The target is an NlpC/P60 domain-containing protein from unclassified Betaproteobacteria.

Target sequence: MVFCAMASGCSSIATQAPQTPPPEPGPTPHAATPQHTEALLQAIMALDTEYRYGGHSLANGFDCSGLVAHVFKTAWGIDLPHNARAQSDYGTRIGFEALRPGDLVFYNTLNRPYSHVGIYLGQGKFIHAPRTGARVRIESLRTRYWVRRFDGARRIYPPTERL

Starting minibinder sequence: EKKTFKELMKMLKKMAKKVKKKKKKKDDDDDKQIEDLLEVVMPILGEIDGYPDDVKHYFLEKLLKKVKQFYKKKKKKKK

Co-folded model of the target and the binder:
């Protein structure tokens, strides 16, 4: 019946198709704010930068956590630790199905939890600095390799002026 | 501005189609990287469409410039 379906008002929502913008009330009203979009921009600006162990800048290259730290420092002025495991202590835990662009995605690539990190960009894609010999690149998080290694996600928030 | 935004969207869509046509070449990894970039950029443009014009232009110009740079880099490697 239609109580759910009175939903026809709600269901025009179903025309949004994936419906899947996750349940979490975003820290913003939800249309991506310019501040949120700036983090996505900075991540994209890092594309094709060389991987460098210990790297944390466009000029010198990035390792996985250095890319993340750079993006959020540049976009929001916050200082994340230069370590993937430590970065997993920030923000709110987010389930795989609740991912939004800007969320940190963590992987177990070294048989250790939270040993690798990237930034989800939407569309089933994330950006990361993968390893020595590679460059910052976008990959699908739905490949078997990444699905098998997914270790959790975190949503961090831009500083409020009061913080 | 509205017309500028539509023109830039059109350019980006053309680039995406061009990249898909080239998938069969030996630089498939580079074509895939450009395709992935365009795939994530297009929804961002949809999000910014509702921003004030100044802000919309800021993002649009930077994203388009990066996409063009990235495409030229990958294209130059083929030559």
């Amino acid at each position: 019946m239609v109580f759910c379906a009175m939903a026809s008002g709600c269901s025009s929502i179903a025309t949004q198709a994936p419906q899947t913008p996750p349940p979490e009330p975003g820290p913003t009203p939800h249309a991506a704010t310019p501040q949120h979009t700036e983090a996505l921009l900075q991540a994209i600006m890092a594309l094709d930068t060389e991987y460098r162990y210990g790297g944390h800048s466009l000029a010198n290259g990035f390792d996985c956590s250095g890319l993340v730290a750079h993006v959020f420092k540049t976009a929001w002025g916050i200082d994340l630790p230069h370590n993937a495991r430590a970065q997993s202590d920030y923000g709110t835990r987010i389930g795989f199905e609740a991912l939004r662009p800007g969320d940190l995605v963590f992987y177990n690539t070294l048989n250790r939890p939270y040993s690798h990190v990237g930034i989800y960009l939407g569309q089933g894609k994330f950006i990361h600095a993968p390893r020595t010999g590679a460059r910052v690149r976008i990959e699908s998080l739905r490949t078997r390799y990444w699905v098998r290694r997914f270790d959790g996600a975190r949503r961090i928030y831009p500083p409020t002026e009061r913080l | 501005e509205k017309k500028t935004f539509k023109e830039l969207m059109k350019m980006l869509k053309k680039m995406a189609k061009k990249v898909k046509k080239k998938k069969k070449k030996k630089d498939d990894d580079d074509d895939k990287q450009i395709e992935d970039l365009l795939e994530v950029v297009m929804p961002i443009l949809g999000e910014i469409d509702g921003y004030p014009d100044d802000v919309k232009h800021y993002f649009l110009e930077k994203l388009l410039k990066k996409v063009k740079q990235f495409y030229k880099k990958k294209k130059k490697k083929k030559k």

All structures and binding effects described here are computed predictions, and none has been tested by experiment.

## Variant 1: V40Y, F70M

In the starting binder, the first parent sequence, V40 rests against target L121 and K125, and F70 against target L47 and D48. After V40Y and F70M, predicted binding deteriorates sharply. M70 keeps the same partners, but Y40 leaves K125 and reaches target L40 and I44, while nearby binder residues lose contacts. The tyrosine ring is probably too large for the valine's place. The parent sequence stays.

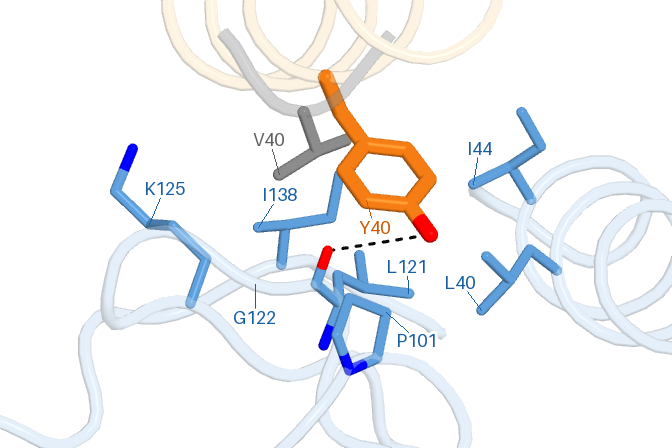
V40Y near target L40, I44, L121 and K125, with the old side chain gray, the new one orange and target residues blue. Only one of the repeated predictions is pictured each time, with dashes for its possible hydrogen bonds; the description keeps to bonds found in a majority of the models.

## Variant 2: D36M, M42L, P43A

Binder D36 touches target I138 and forms a salt bridge with K125, P43 meets target Q123, and M42 has no stable partner. When D36M, M42L and P43A are applied, contact with the target should strengthen. M36 gives up the salt bridge but still lies against K125 and I138, and A43 keeps Q123. Binder Q33 gains contact with target R137 and a hydrogen bond to the I138 backbone. Replacing proline may steady the binder's second helix, although no substitution is tested alone. This variant becomes the parent sequence.

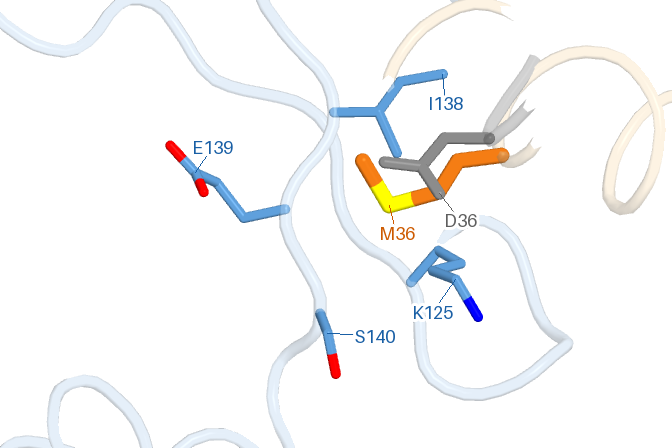
D36M beside target K125 and I138.

## Variant 3: M36D, K74Y, K78Q

Binder M36 lies against target K125 and I138, K74 pairs with target D48, and K78 makes no lasting contact. After M36D, K74Y and K78Q, the binder is expected to match the parent sequence in affinity. D36 restores the salt bridge to K125, while Y74 loses the one to D48 and Q78 stays free. These effects may cancel, or neither charge pair may matter much. The substitutions are not kept.

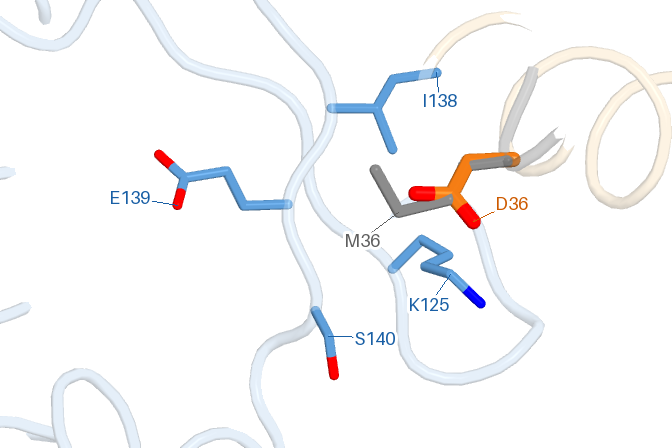
M36D beside target K125 and I138.

## Variant 4: K3L, V40I, A43P

Binder K3 has no regular target partner, V40 contacts target L121 and K125, and A43 contacts Q123. Modeled binding deteriorates after K3L, V40I and A43P. All three positions behave as before, but binder E39, I48 and K74 lose contacts with target Q123, T37 and D48, respectively. Proline cannot donate a backbone hydrogen bond, so its return may distort the helix. The parent sequence is retained.

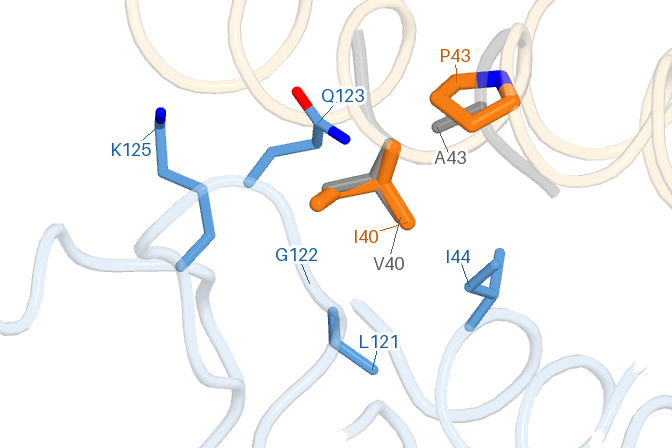
V40I and A43P near target L121, Q123 and K125.

## Variant 5: A43N, I44D

Binder A43 sits against target Q123, and binder I44 against target L40. With A43N and I44D applied, contact with the target is predicted to weaken. N43 adds a hydrogen bond to Q123, but D44 only grazes target L40 and I44. Placing a carboxylate beside these hydrophobic side chains likely costs more than the new bond returns, and both substitutions are dropped.

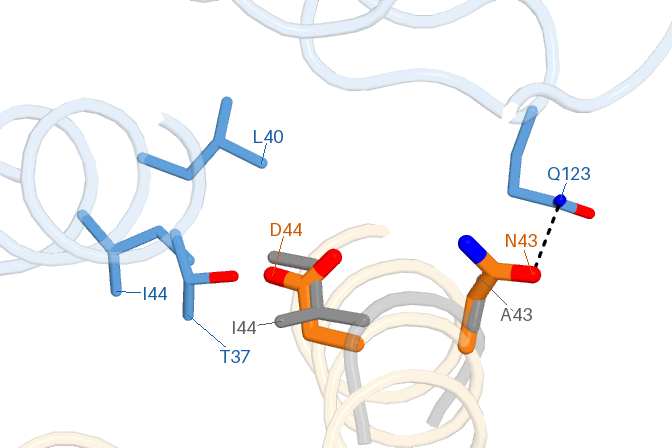
I44D and A43N near target L40, I44 and Q123.

## Variant 6: I44T, F59N

Binder I44 contacts target L40, while F59 spreads across P34, T37, E38 and L41 of the same target helix. After I44T and F59N, the binder shows a large computed loss in affinity relative to the parent sequence. T44 merely brushes the target, N59 holds no stable contact, and binder K62 and K66 slip from target L41 and I44. Smaller, polar side chains apparently cannot cover this largely nonpolar surface. Neither is kept.

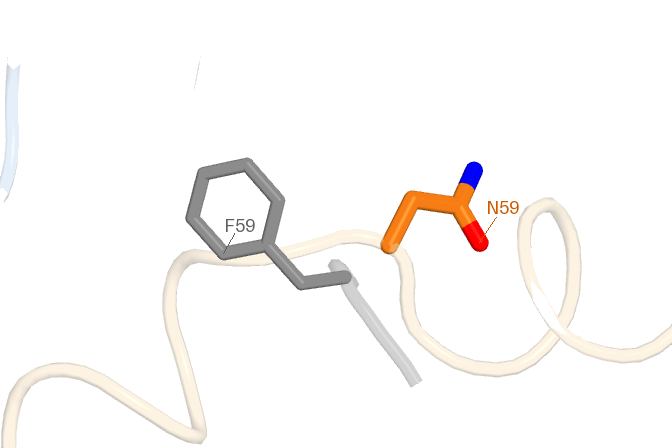
F59N, with the old binder laid onto the new pose and no target residue close enough to draw.

## Variant 7: V41D, I44D, K62N

Binder V41 lightly touches target I44, binder I44 meets target L40, and K62 lies along target L41. Predicted binding deteriorates severely after V41D, I44D and K62N. The model cannot place the binder reliably, so no new contacts can be described. Two negative charges facing a hydrophobic patch are a plausible cause, and the parent sequence stands.

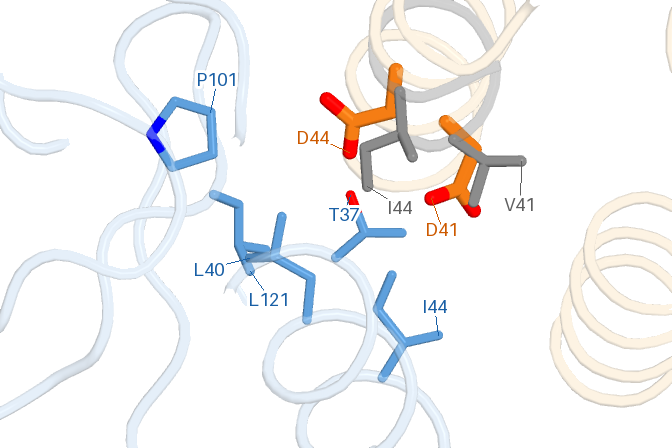
I44D and V41D near target L40, I44 and L121.

## Variant 8: I48K, Y58V

Binder I48 touches target T37, and Y58 lies over target E38 and L41, hydrogen bonding to E38. When I48K and Y58V are applied, contact with the target should weaken greatly. Neither new residue finds a lasting partner. Valine is probably too short to replace the ring, and lysine a poor stand-in for nonpolar isoleucine, though their shares of the loss are unknown. The variant is discarded.

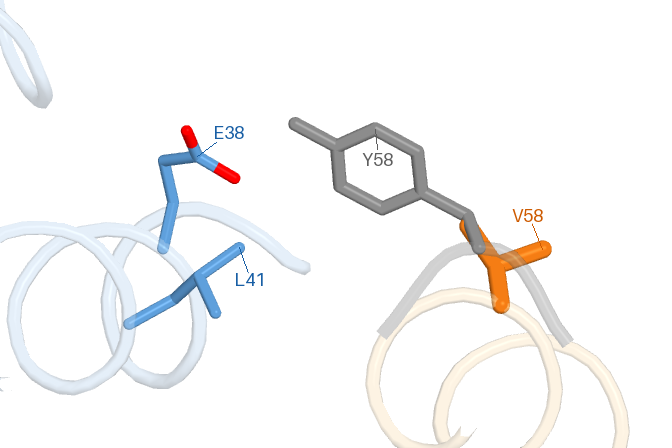
Y58V beside target E38 and L41.

## Variant 9: Y51H, F59W

From a binder loop, Y51 contacts target A32, T33 and P34, with hydrogen bonds to T37 and the backbone of A32 and T33. Binder F59 covers target P34, T37, E38 and L41. After Y51H and F59W, the binder is expected to lose affinity relative to the parent sequence. H51 keeps only the bond to A32, W59 loses P34 and E38, and binder Y58 also lets go of E38. The larger indole may fit poorly here, although histidine could contribute. Neither substitution is adopted.

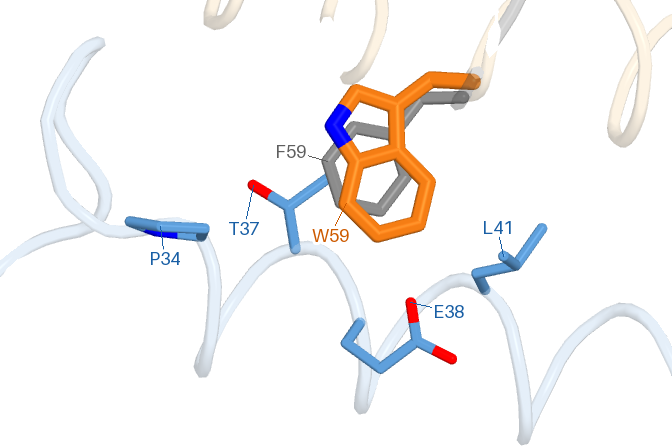
F59W beside target P34, T37, E38 and L41.

## Variant 10: Y51H, L63V, F70M

Binder Y51 engages target A32, T33, P34 and T37, L63 contacts target L41 and I44, and F70 meets L47 and D48. Computed binding remains comparable after Y51H, L63V and F70M. H51 bonds to the A32 backbone and touches T33 and P34, while V63 keeps target I44 and M70 keeps L47. Tolerance of histidine and methionine here points to F59W and V40Y as the likelier causes of the losses in variants 9 and 1. The parent sequence is unchanged.

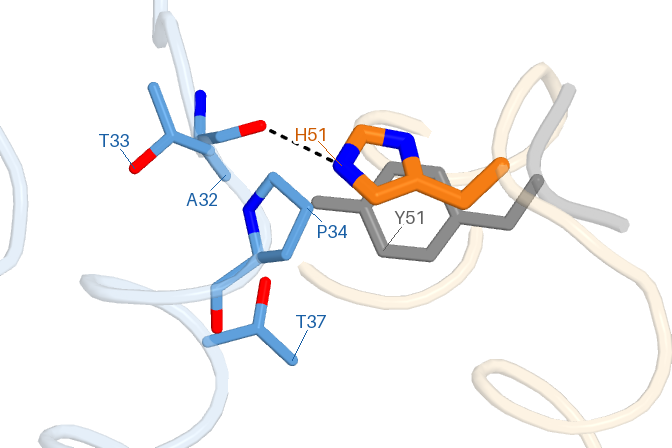
Y51H near target A32, T33, P34 and T37.

## Variant 11: L63F, K66Y, K73H

Binder L63 contacts target L41 and I44. K66 runs along target I44, M45 and L47, bonding to the backbone of the last two, and K73 pairs with D48 near the like charge of target R135. With L63F, K66Y and K73H, contact with the target should persist essentially unchanged. F63 also reaches T37, Y66 keeps its neighbors and the L47 bond, and H73 hydrogen bonds to D48. Binder I48 and Y58 lose packing contacts, perhaps offsetting any gain. The parent sequence stays.

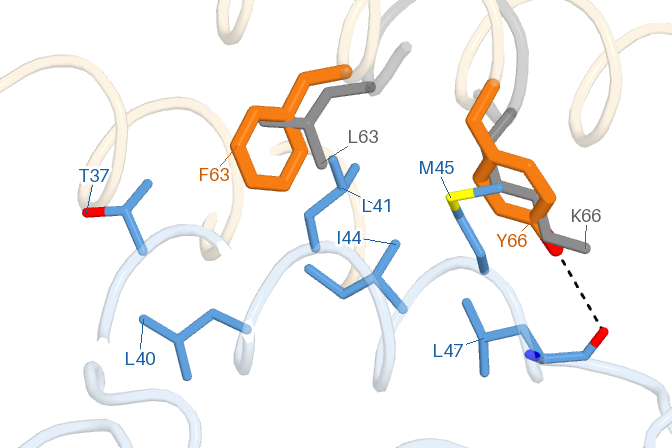
K66Y and L63F near target L41, I44, M45 and L47.

## Variant 12: I44M, Y51F, F70L

Binder I44 touches target L40, Y51 hydrogen bonds to target A32, T33 and T37, and F70 contacts L47 and D48. After I44M, Y51F and F70L, the binder shows predicted parity in affinity with the parent sequence. M44 reaches target L40 and I44, F51 lies against A32, T33 and P34 without hydrogen bonds, and L70 keeps its partners. Nonpolar contact seems sufficient at these positions, but with no gain the substitutions are set aside.

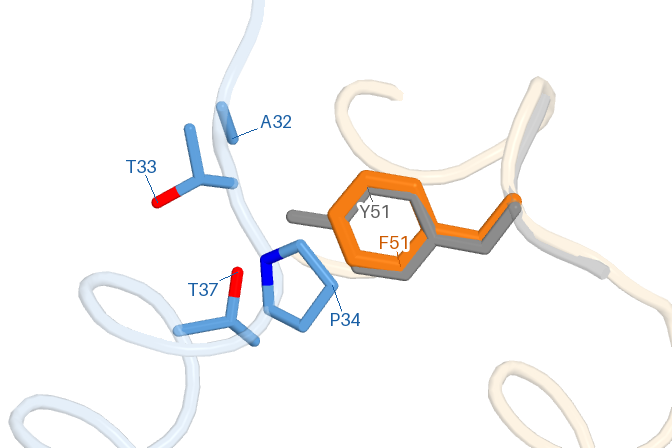
Y51F near target A32, T33, P34 and T37.

## Variant 13: L38M, L45V

Binder L38 and L45 lie in the second helix, and neither contacts the target consistently. Modeled binding improves after L38M and L45V. The new residues also lack target partners, and the only added contact is between binder Y51 and target T37. The contacts do little to explain the result, which might reflect altered packing within the binder. This variant becomes the parent sequence.

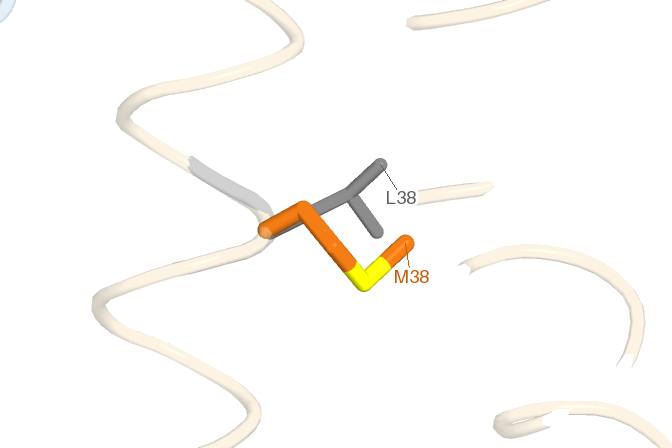
L38M, with no target residue close enough to draw.

## Variant 14: A43L, Y58A

Binder A43 meets target Q123, and Y58 contacts target L41 and hydrogen bonds to E38. When A43L and Y58A are applied, contact with the target is expected to weaken. L43 shifts to target G122, A58 has no stable partner, and binder V55 loses target P34. As in variant 8, removing the ring at 58 accompanies a loss, although the bulkier leucine may share the blame. Neither change is carried forward.

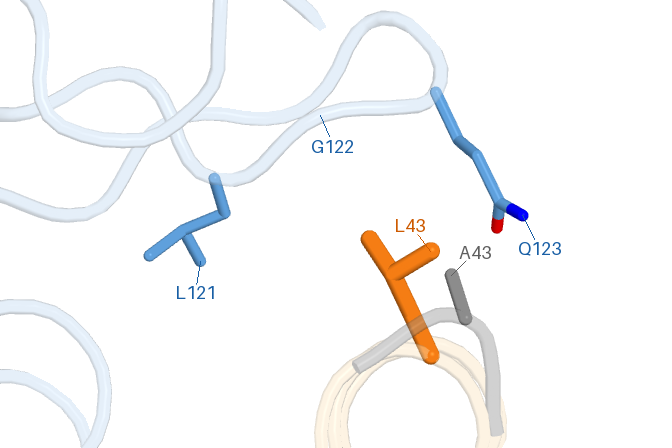
A43L beside target L121, G122 and Q123.

## Variant 15: V40I, K62R

Binder V40 contacts target L121 and K125, and K62 contacts target L41. After V40I and K62R, the binder should match the parent sequence in affinity. I40 keeps its partners and adds target I138, while R62 still lies along L41. Both substitutions preserve side-chain character, which probably explains the tolerance and makes V40I an unlikely cause of the loss in variant 4. The parent sequence is retained.

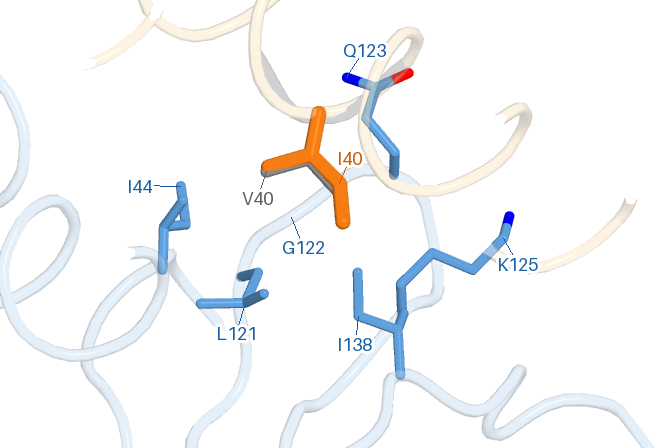
V40I near target L121, K125 and I138.

## Variant 16: Q33F, V40M, Y51F

Binder Q33 touches target R137 and bonds to the I138 backbone, V40 meets L121 and K125, and Y51 engages A32, T33, P34 and T37. Predicted binding deteriorates sharply after Q33F, V40M and Y51F. None of the new residues keeps a stable contact, and binder D29 loses its salt bridge to target R137. Since Y51F is tolerated in variant 12, the likelier causes are the lost glutamine hydrogen bond or a poor fit of the longer methionine. The variant is discarded.

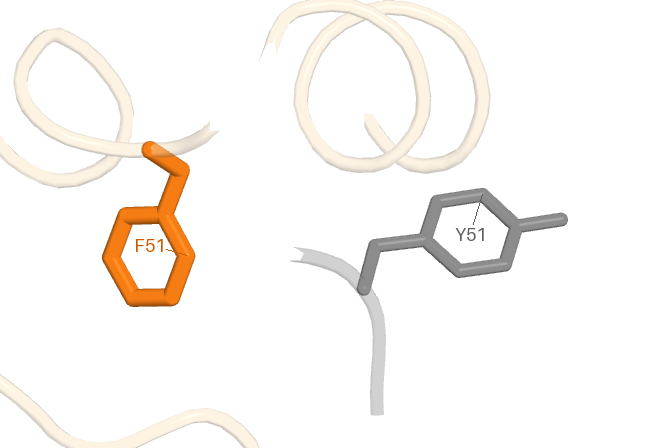
Y51F, with the old binder laid onto the new pose and no target residue close enough to draw.

## Variant 17: Q33L, V40D, F59S

Binder Q33 engages target R137 and I138, V40 rests on L121 and K125, and F59 spans P34, T37, E38 and L41. With Q33L, V40D and F59S, contact with the target should weaken drastically. No dependable bound arrangement emerges. The substitutions remove a hydrogen-bonding amide, put a charge beside target L121 and delete a broadly contacting ring, any of which could contribute. None is kept.

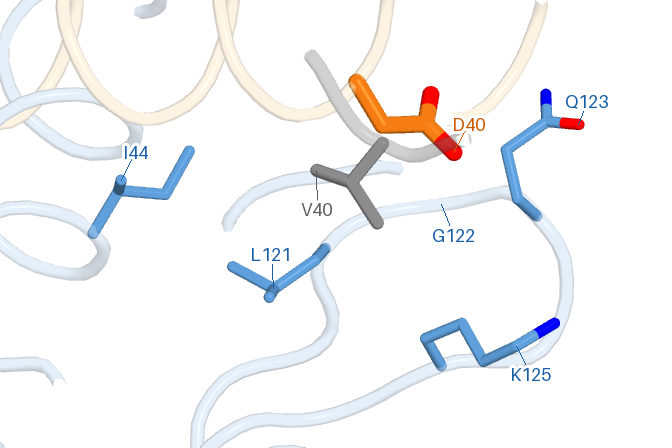
V40D near target I44, L121 and K125, with the variant laid onto the parent's pose.

## The final design and what the target favors

Variant 13 is the best design overall. It carries D36M, L38M, M42L, P43A and L45V, has a confidently modeled interface, and is predicted to bind better than the starting sequence.

Final sequence: EKKTFKELMKMLKKMAKKVKKKKKKKDDDDDKQIEMLMEVVLAIVGEIDGYPDDVKHYFLEKLLKKVKQFYKKKKKKKK

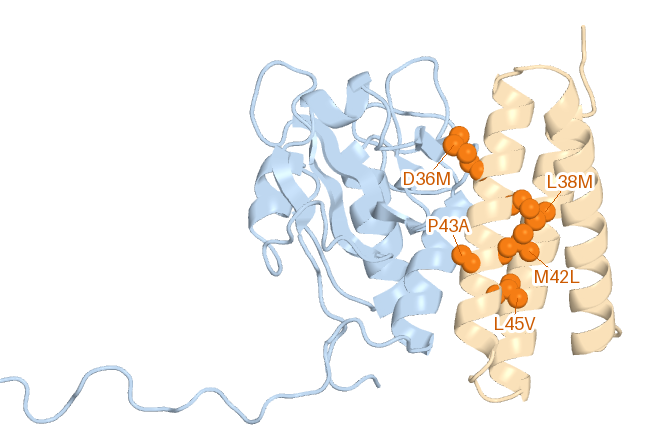
The final complex, with the target pale blue, the binder pale orange and side chains that differ from the start as orange spheres.

The predictions favor nonpolar cover for the target helix running from P34 to M45. Binder F59 and Y58 supply aromatic rings, supported by I48 and by isoleucine or methionine at 44. Against target L121 and K125, binder position 40 suits valine or isoleucine. Alanine appears preferable to proline at binder position 43, and Q33 is worth keeping for its bond to the target I138 backbone.

Other binder positions look more permissive: 51 accepts tyrosine, phenylalanine or histidine, 63 and 70 take several hydrophobic residues, and 62 and 66 accept the large side chains tried in place of lysine. The salt bridges from binder 36, 73 and 74 seem negotiable.

The predictions disfavor aspartate against the hydrophobic patch, long or bulky residues at 40, small residues at 58 or 59, and probably tryptophan at 59. Because every variant combines substitutions, these preferences remain inferences, and the gain from L38M with L45V suggests that positions outside the interface also deserve attention.